The target was a YciI family protein from Nevskia, and the binder was a nanobody directed at a helical patch on its surface.

Target sequence: MKHFLVESTYLVPLATLETVRGAHRVYLQAGIDQGMVLCAGPQASGVGGVILVRGDSQETIEAFFASDPYVREGFARYRYVEFKPVLHAPLLADWTGAA

Starting nanobody: QVQLVESGGGPVEAGGSLRLSCAASGRTSDIDFMAWFRQAPGKEREFLSVLAWKYGPASIADSVKGRFTMSRDPAKITVYLQMNGLKPEDTAVYYCAANSDRSFLHLRDPEQYDDWGQGTQVTVSS

Predicted complex (target, then binder):
């Protein structure tokens, strides 16, 4: 089990991004329901978003995000940063475990 | 306007399975989201699942996660609710709903859906 910070960068104006934002949120909720996504949200700067995710490999995580409405429509570019969650709050023991 | 017709309900014994269908017709190109809800007697409508029609993956309510699965068939313009491990507390009228507003952010709220089916009764005996 590997853990990633996924940083998105929006490639289109916010108004265009909003045409699929509802679908994007349903997509991420499905990832949360599967135990892959811990949390996600827009950056305060407004230039993109952040997603905390786990999976077997970066290739697996990229395959998951390939059908994300933001990626599929070409409205955002995703960058993947693998990390090891060596420190975590007790609440997150199950999500960060099995490493 | 989208017309929705649910089917597949009926009586079932506890522990059994049912597959509900909801066929859409009319202005189906306008559909952005489709969802399943249920309503037990004397209770408010409860959210079960939603998917974005173009993209496919569904979100499932915690109360039925692991037992219920939502899917779609684009060729038949139909969504399904597969219900496994049914319990007496699953007894309700099950509704299909559709939304055509892509800016929609509160998809678990039944008031956010424009079109509804007539409902199909599921009755789980113990």
């Amino acid at each position: 089990m590997k853990h990633f910070l996924v940083e998105s960068t929006y490639l289109v104006p916010l108004a265009t991004l909003e045409t699929v934002r509802g679908a994007h949120r349903v997509y991420l909720q499905a990832g949360i329901d599967q135990g892959m996504v811990l949390c996600a949200g827009p950056q305060a700067s407004g230039v993109g978003g952040v997603i905390l995710v786990r999976g077997d490999s970066q290739e697996t995580i990229e395959a998951f995000f390939a059908s994300d409405p933001y990626v599929r429509e070409g409205f955002a570019r995703y960058r993947y940063v693998e990390f090891k969650p060596v420190l975590h709050a007790p609440l997150l023991a199950d999500w960060t475990g099995a490493a | 306007q989208v017309q929705l017709v649910e089917s597949g309900g009926g009586p079932v014994e506890a522990g059994g399975s049912l597959r509900l269908s909801c066929a859409a017709s009319g202005r189906t190109s306008d559909i952005d989201f489709m969802a399943w809800f249920r309503q037990a007697p004397g209770k408010e409508r409860e959210f079960l699942s939603v998917l974005a029609w173009k993209y496919g993956p569904a979100s499932i309510a915690d109360s039925v996660k692991g037992r219920f699965t939502m899917s779609r068939d684009p060729a038949k313009i139909t969504v399904y609710l597969q219900m496994n491990g049914l319990k007496p507390e699953d007894t309700a009228v099950y509704y299909c709903a559709a939304n055509s507003d892509r800016s929609f952010l509160h998809l678990r709220d039944p008031e956010q859906y424009d079109d509804w089916g007539q409902g199909t009764q599921v009755t789980v005996s113990s």

Residues are numbered sequentially along each chain, not by an antibody scheme. The site lay within two stretches of the target, Glu18 to Asp33 and Ser67 to Glu73, and mixed nonpolar side chains with charged ones. All structures and outcomes were computed, and none was confirmed by experiment. Each candidate was made from, and compared with, the best design so far, called the template.

## Candidate 1: P57F

Consider P57F, which was predicted to improve binding. In CDR2, Pro57 had touched only the target's Tyr27, whereas phenylalanine also reached Ala23, Val26 and Pro69. Binder Val50 gained contact with target Val26, while binder Lys65 lost its salt bridge to target Asp33. The ring probably helped by covering more nonpolar surface, and the mutation was kept.

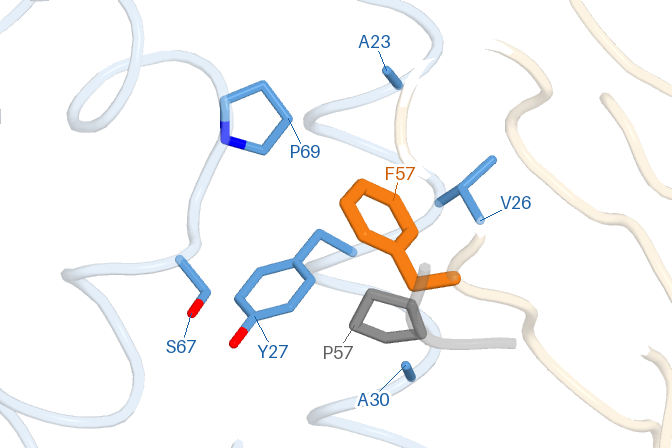
P57F beside target Ala23, Val26, Tyr27 and Pro69, with the old side chain gray, the new one orange and target residues blue. Dashes in these pictures mark polar contacts in a single prediction; only those that persist from model to model count as bonds in the text.

## Candidate 2: F57L and R102Y

Adding F57L and R102Y made predicted binding far weaker. Leucine removed the ring at 57, and tyrosine displaced a CDR3 arginine that had rested against target Thr19. No reliable pose emerged, so the cause could not be traced, and neither mutation was kept.

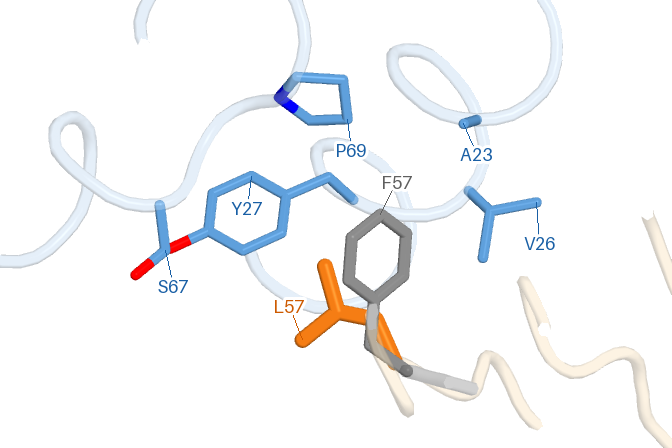
F57L beside target Ala23, Val26, Tyr27 and Pro69.

## Candidate 3: K54A and F57W

K54A with F57W was a large predicted regression from the template. Alanine could not form the salt bridge between CDR2 Lys54 and target Glu73, and tryptophan may have been too bulky at 57. The complex was too uncertain to distinguish these explanations.

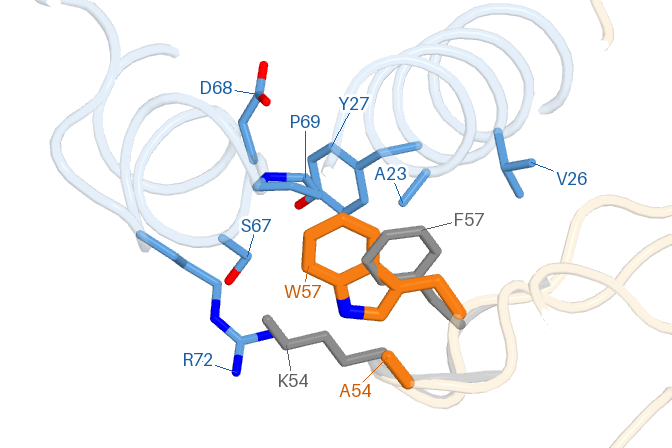
F57W and K54A, laid onto the template's pose, near target Ala23, Tyr27, Pro69 and Arg72.

## Candidate 4: F57S and S59T

F57S and S59T together greatly worsened modelled binding. Serine offered little to cover the nonpolar patch, while threonine added a branch where binder Ser59 had touched target Gln29 and hydrogen-bonded to Asp33. Either could have mattered, but the nanobody could not be placed with confidence.

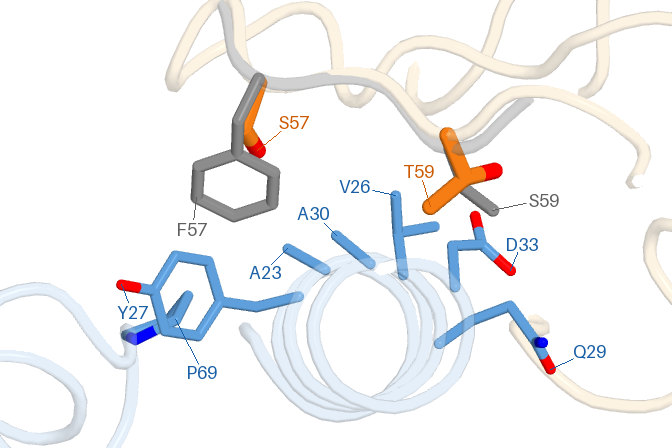
F57S and S59T, laid onto the template's pose, near target Val26, Tyr27, Gln29 and Asp33.

## Candidate 5: F104L

Introducing F104L was expected to tighten binding. In CDR3, Phe104 had only grazed the target's Gly22 and Arg25, and leucine merely brushed Gly22. These contacts did not explain the gain, but the candidate became the template.

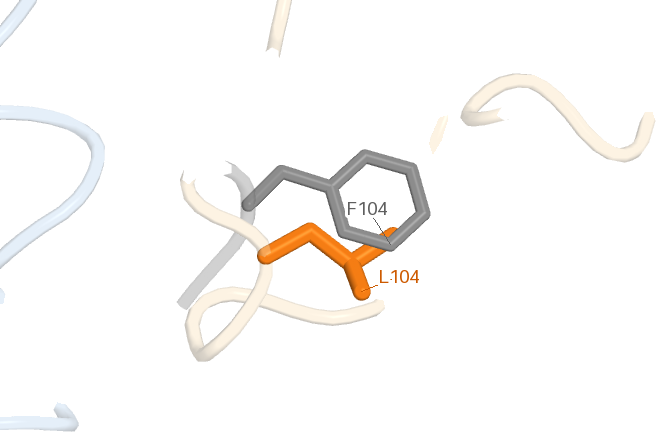
F104L, with no target residue near enough to be drawn.

## Candidate 6: F57R and L105A

F57R with L105A fell far below the template in the prediction, with no dependable pose. Arginine brought a charge to a nonpolar patch, and alanine shortened a CDR3 side chain that had lain against target Arg21 and Arg25. Their effects could not be separated.

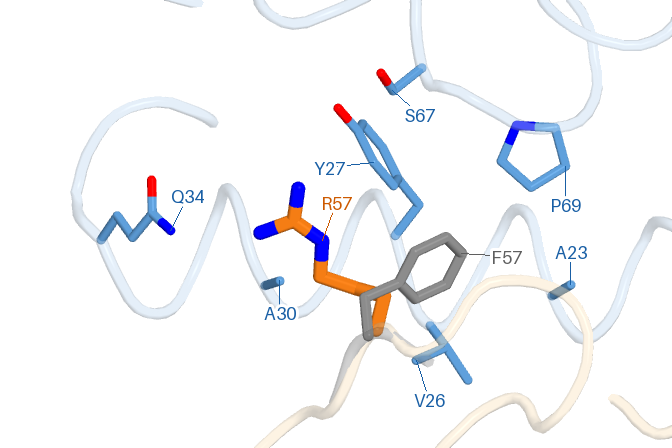
F57R beside target Ala23, Val26, Tyr27 and Pro69.

## Candidate 7: A52V and L105D

Consider A52V with L105D, which worsened predicted binding. In CDR2, Val52 kept alanine's contact with target Ala23 and added Val26. Binder Asp105 exchanged leucine's packing for a salt bridge to target Arg25. However, Phe33 in CDR1 lost contact with target Ala23, perhaps because valine crowded it. The new contacts evidently did not repay what was lost, and the template stood.

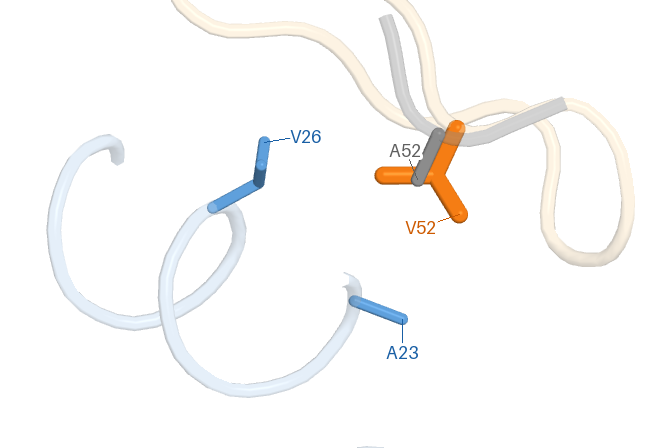
A52V beside target Ala23 and Val26.

## Candidate 8: Y55G

Adding Y55G made computed binding much weaker and left the pose unresolved. Tyr55 in CDR2 had lain against the target's Ala23, Pro69 and Arg72 and hydrogen-bonded to Glu73. Glycine could supply none of that packing and may also have loosened the loop. As the only mutation, it pointed directly to the value of the tyrosine.

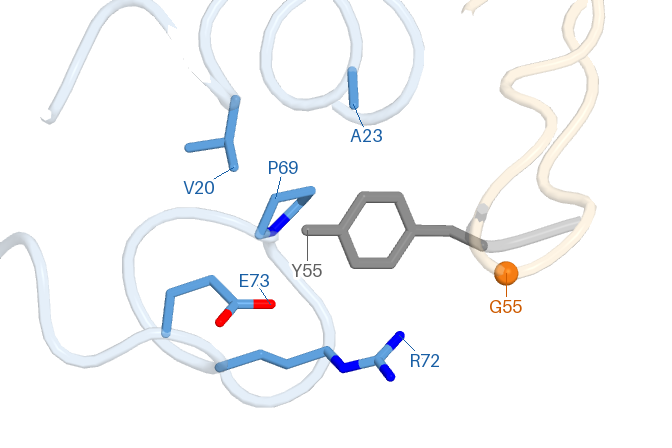
Y55G, laid onto the template's pose, near target Ala23, Pro69, Arg72 and Glu73.

## Candidate 9: S103D and L105E

S103D with L105E was a predicted improvement on the template. In CDR3, Ser103 had scarcely reached the target's Glu18 and Arg21. Aspartate pressed against both, formed salt bridges to Arg21 and Arg25, and made a backbone hydrogen bond to Arg25. Binder Glu105 kept contact with Arg25 but not Arg21.

Target Arg25 also gained a backbone hydrogen bond from binder Leu104 and a contact with binder Leu107. Pairing with two arginines probably outweighed the aspartate's closeness to the like-charged Glu18. Both mutations were carried forward.

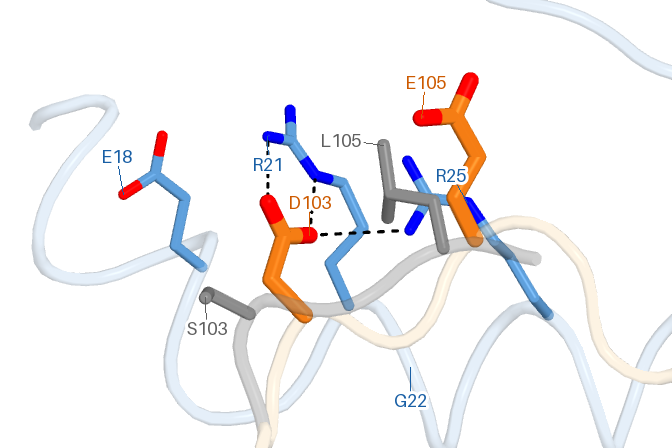
S103D and L105E beside target Glu18, Arg21, Gly22 and Arg25.

## Candidate 10: D32E and L107F

D32E and L107F together greatly improved modelled binding. Position 32 in CDR1 made no lasting target contact with either side chain. In CDR3, Leu107 had touched the target's Arg25, Val26 and Gln29, whereas phenylalanine touched only the last two, and binder Ala52 lost a contact with Val26. The ring may have fitted more snugly, but the contacts did not account for so large a gain, and neither mutation was tested alone. Both entered the template.

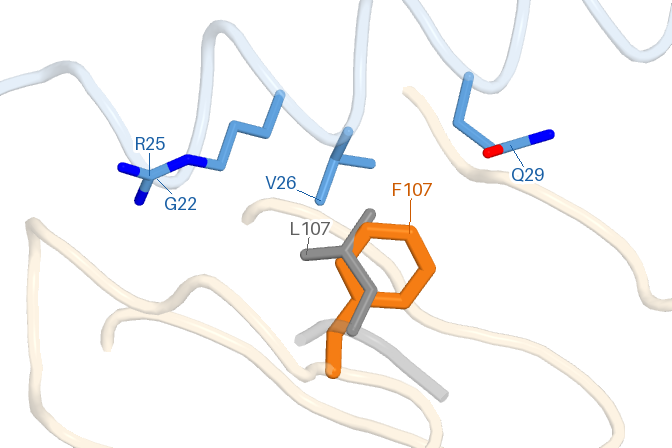
L107F beside target Gly22, Arg25, Val26 and Gln29.

## Candidate 11: F57P

Restoring proline through F57P was expected to make binding far weaker. The residue kept contact with target Tyr27 but gave up Ala23, Val26 and Pro69. This mirrored candidate 1 and suggested that covering the patch still mattered after the changes to CDR3.

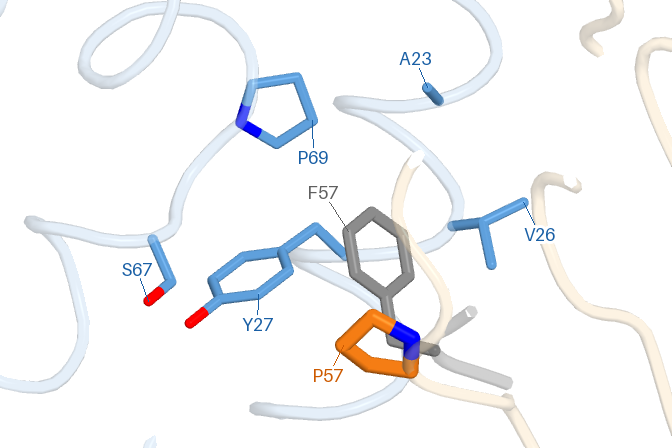
F57P beside target Ala23, Val26, Tyr27 and Pro69.

## Candidate 12: E105L

E105L was about level with the template in the prediction. Glutamate and leucine both lay against target Arg25, so the negative charge at binder position 105 seemed dispensable. The template retained glutamate.

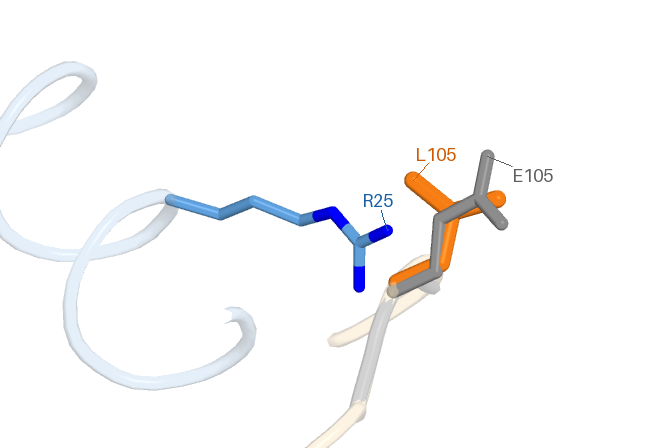
E105L beside target Arg25.

## Candidate 13: D103S and E105L

Consider D103S with E105L, which worsened predicted binding. Binder Leu105 still touched target Arg25, but Ser103 met only target Glu18. The salt bridges to both arginines disappeared, as did the backbone hydrogen bonds from binder positions 103 and 104 to Arg25. Because E105L alone had been neutral, the loss pointed to Asp103, which probably also explained the gain in candidate 9.

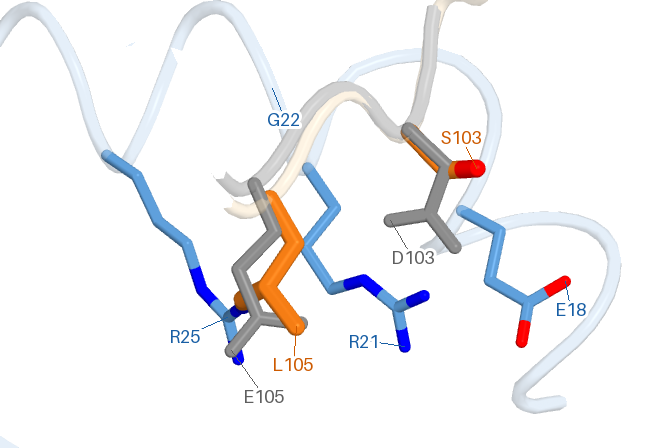
D103S and E105L beside target Glu18, Arg21, Gly22 and Arg25.

## Candidate 14: Y55V and D103E

Adding Y55V and D103E made computed binding far weaker, with no trustworthy pose. Valine lacked tyrosine's reach and its hydroxyl, while glutamate preserved the charge at 103 on a longer side chain. Losing Tyr55 might have sufficed, given candidate 8, so the effect of D103E remained unknown.

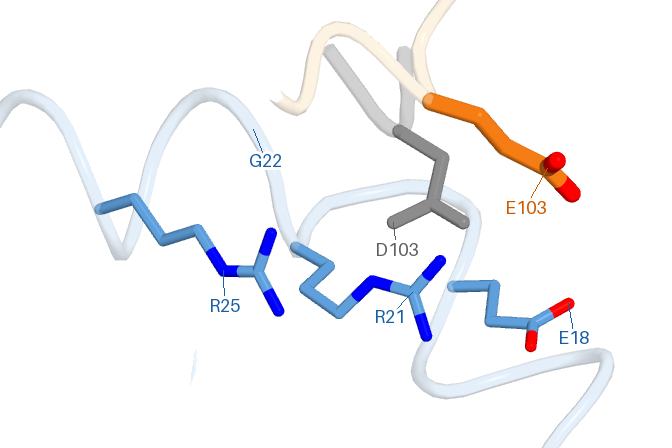
D103E beside target Glu18, Arg21, Gly22 and Arg25.

## Candidate 15: L104F

L104F roughly matched the template in predicted binding. Both residues hydrogen-bonded to target Arg25 through the backbone, an interaction that need not depend on the side chain. Leucine was retained, although its advantage in candidate 5 did not recur in this altered loop.

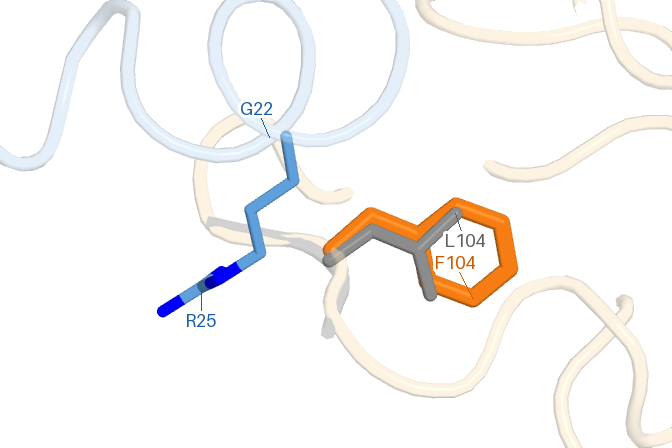
L104F beside target Gly22 and Arg25.

## Candidate 16: V50I and F57V

V50I and F57V together left modelled binding about the same. Binder Val57 touched only target Tyr27, as proline had. However, Ile50 in CDR2 maintained the contact with target Val26, and binder Ala52 regained one. Packing by these neighbors may have compensated for the missing ring, or valine may have suited the backbone better than proline. The template was unchanged.

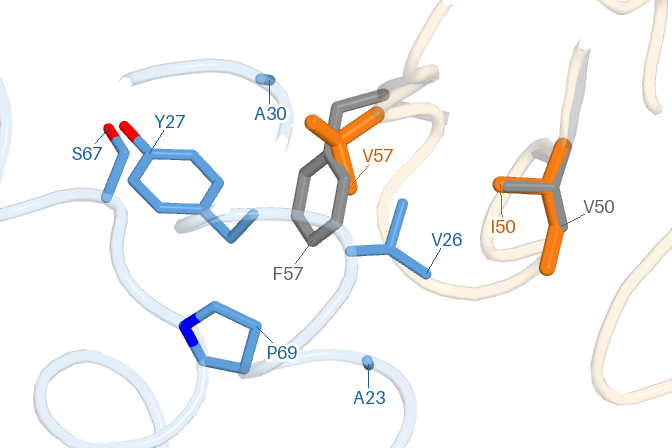
F57V and V50I beside target Ala23, Val26, Tyr27 and Pro69.

## Candidate 17: R102G

Introducing R102G was expected to weaken binding greatly. Binder Arg102 had rested on target Thr19 and shared a main-chain hydrogen bond with Gly22, whereas glycine held no stable contact. Its neighbor Asp103 also lost its packing against target Glu18 and both its salt bridge and its hydrogen bond to Arg25. The flexibility of glycine probably let this part of CDR3 slip out of position.

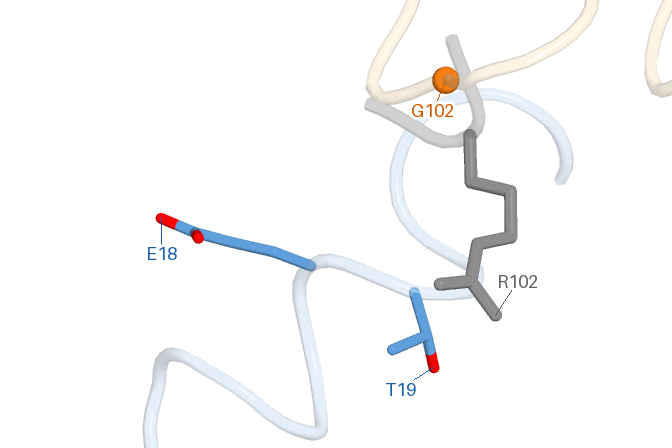
R102G beside target Glu18 and Thr19.

## Candidate 18: E105L and Q112E

E105L with Q112E brought no appreciable predicted change from the template. Leucine again took over glutamate's contact with target Arg25, and CDR3 position 112 had no persistent contact before or after. Neither mutation was adopted.

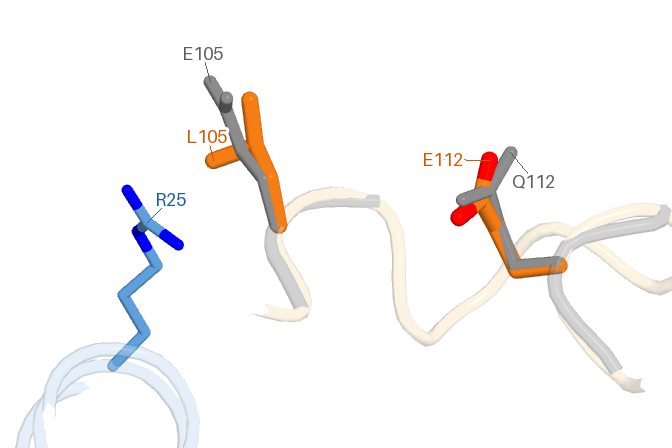
E105L and Q112E, shown with target Arg25.

## Candidate 19: F33W

Consider F33W, which greatly worsened predicted binding. In CDR1, tryptophan touched the same target residues as phenylalanine: Gly22, Ala23 and Val26. Elsewhere, binder Ala52 lost contact with target Ala23, and binder Ser59 and Ile60 lost their hydrogen bonds to target Asp33. The larger ring may have wedged the neighboring strand away from the target, and it was not kept.

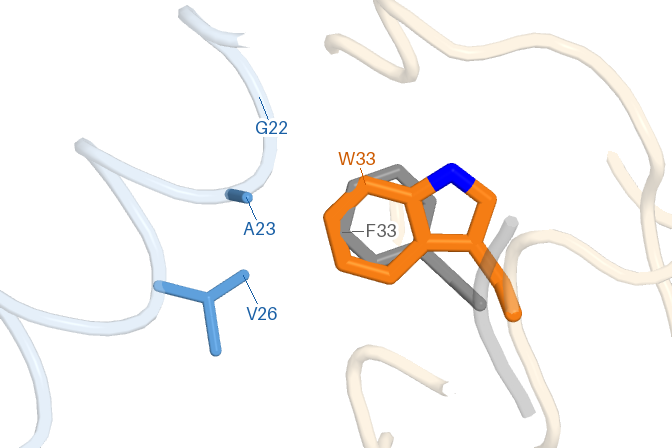
F33W beside target Gly22, Ala23 and Val26.

## The resulting design

The best design was candidate 10, which carried D32E, P57F, S103D, F104L, L105E and L107F. It was predicted to bind far better than the starting nanobody, and its interface was modelled with confidence.

Final sequence: QVQLVESGGGPVEAGGSLRLSCAASGRTSDIEFMAWFRQAPGKEREFLSVLAWKYGFASIADSVKGRFTMSRDPAKITVYLQMNGLKPEDTAVYYCAANSDRDLEHFRDPEQYDDWGQGTQVTVSS

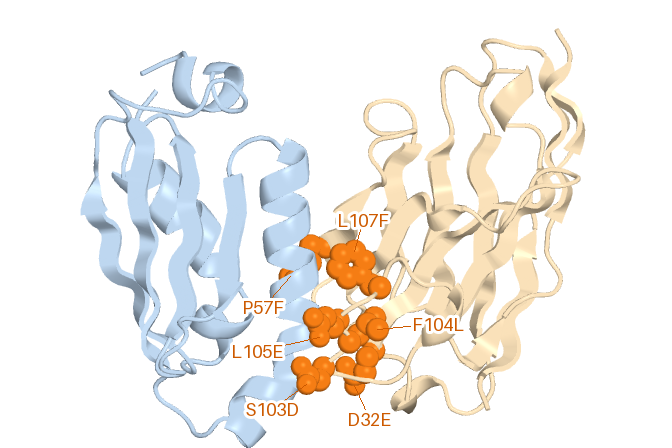
The final complex, with the target pale blue, the binder pale orange and side chains that differ from the start as orange spheres.

The predictions favored a binder that covered the target's nonpolar patch of Ala23, Val26, Tyr27 and Pro69 with well-fitted rings, namely Phe33, Tyr55 and Phe57. Valine at 57 was tolerated in the one candidate that paired it with Ile50. Binder Phe107 covered target Val26 and Gln29, though its benefit was not separated from that of Glu32. At the edges, binder Lys54 and Tyr55 made polar contacts with target Glu73, as did binder Ser59 and Ile60 with target Asp33.

In CDR3, the predictions favored aspartate at 103 to pair with the target's Arg21 and Arg25, and arginine at 102, apparently to hold that aspartate in place. Once these were present, position 104 accepted leucine or phenylalanine, and 105 accepted glutamate or leucine.

The clearest changes to avoid were glycine at binder positions 55 or 102, proline at 57 and tryptophan at 33, followed by serine at 103. Leucine, tryptophan, serine and arginine at 57 also fared poorly in the predictions, but each came with a second mutation, so the case against them was less certain.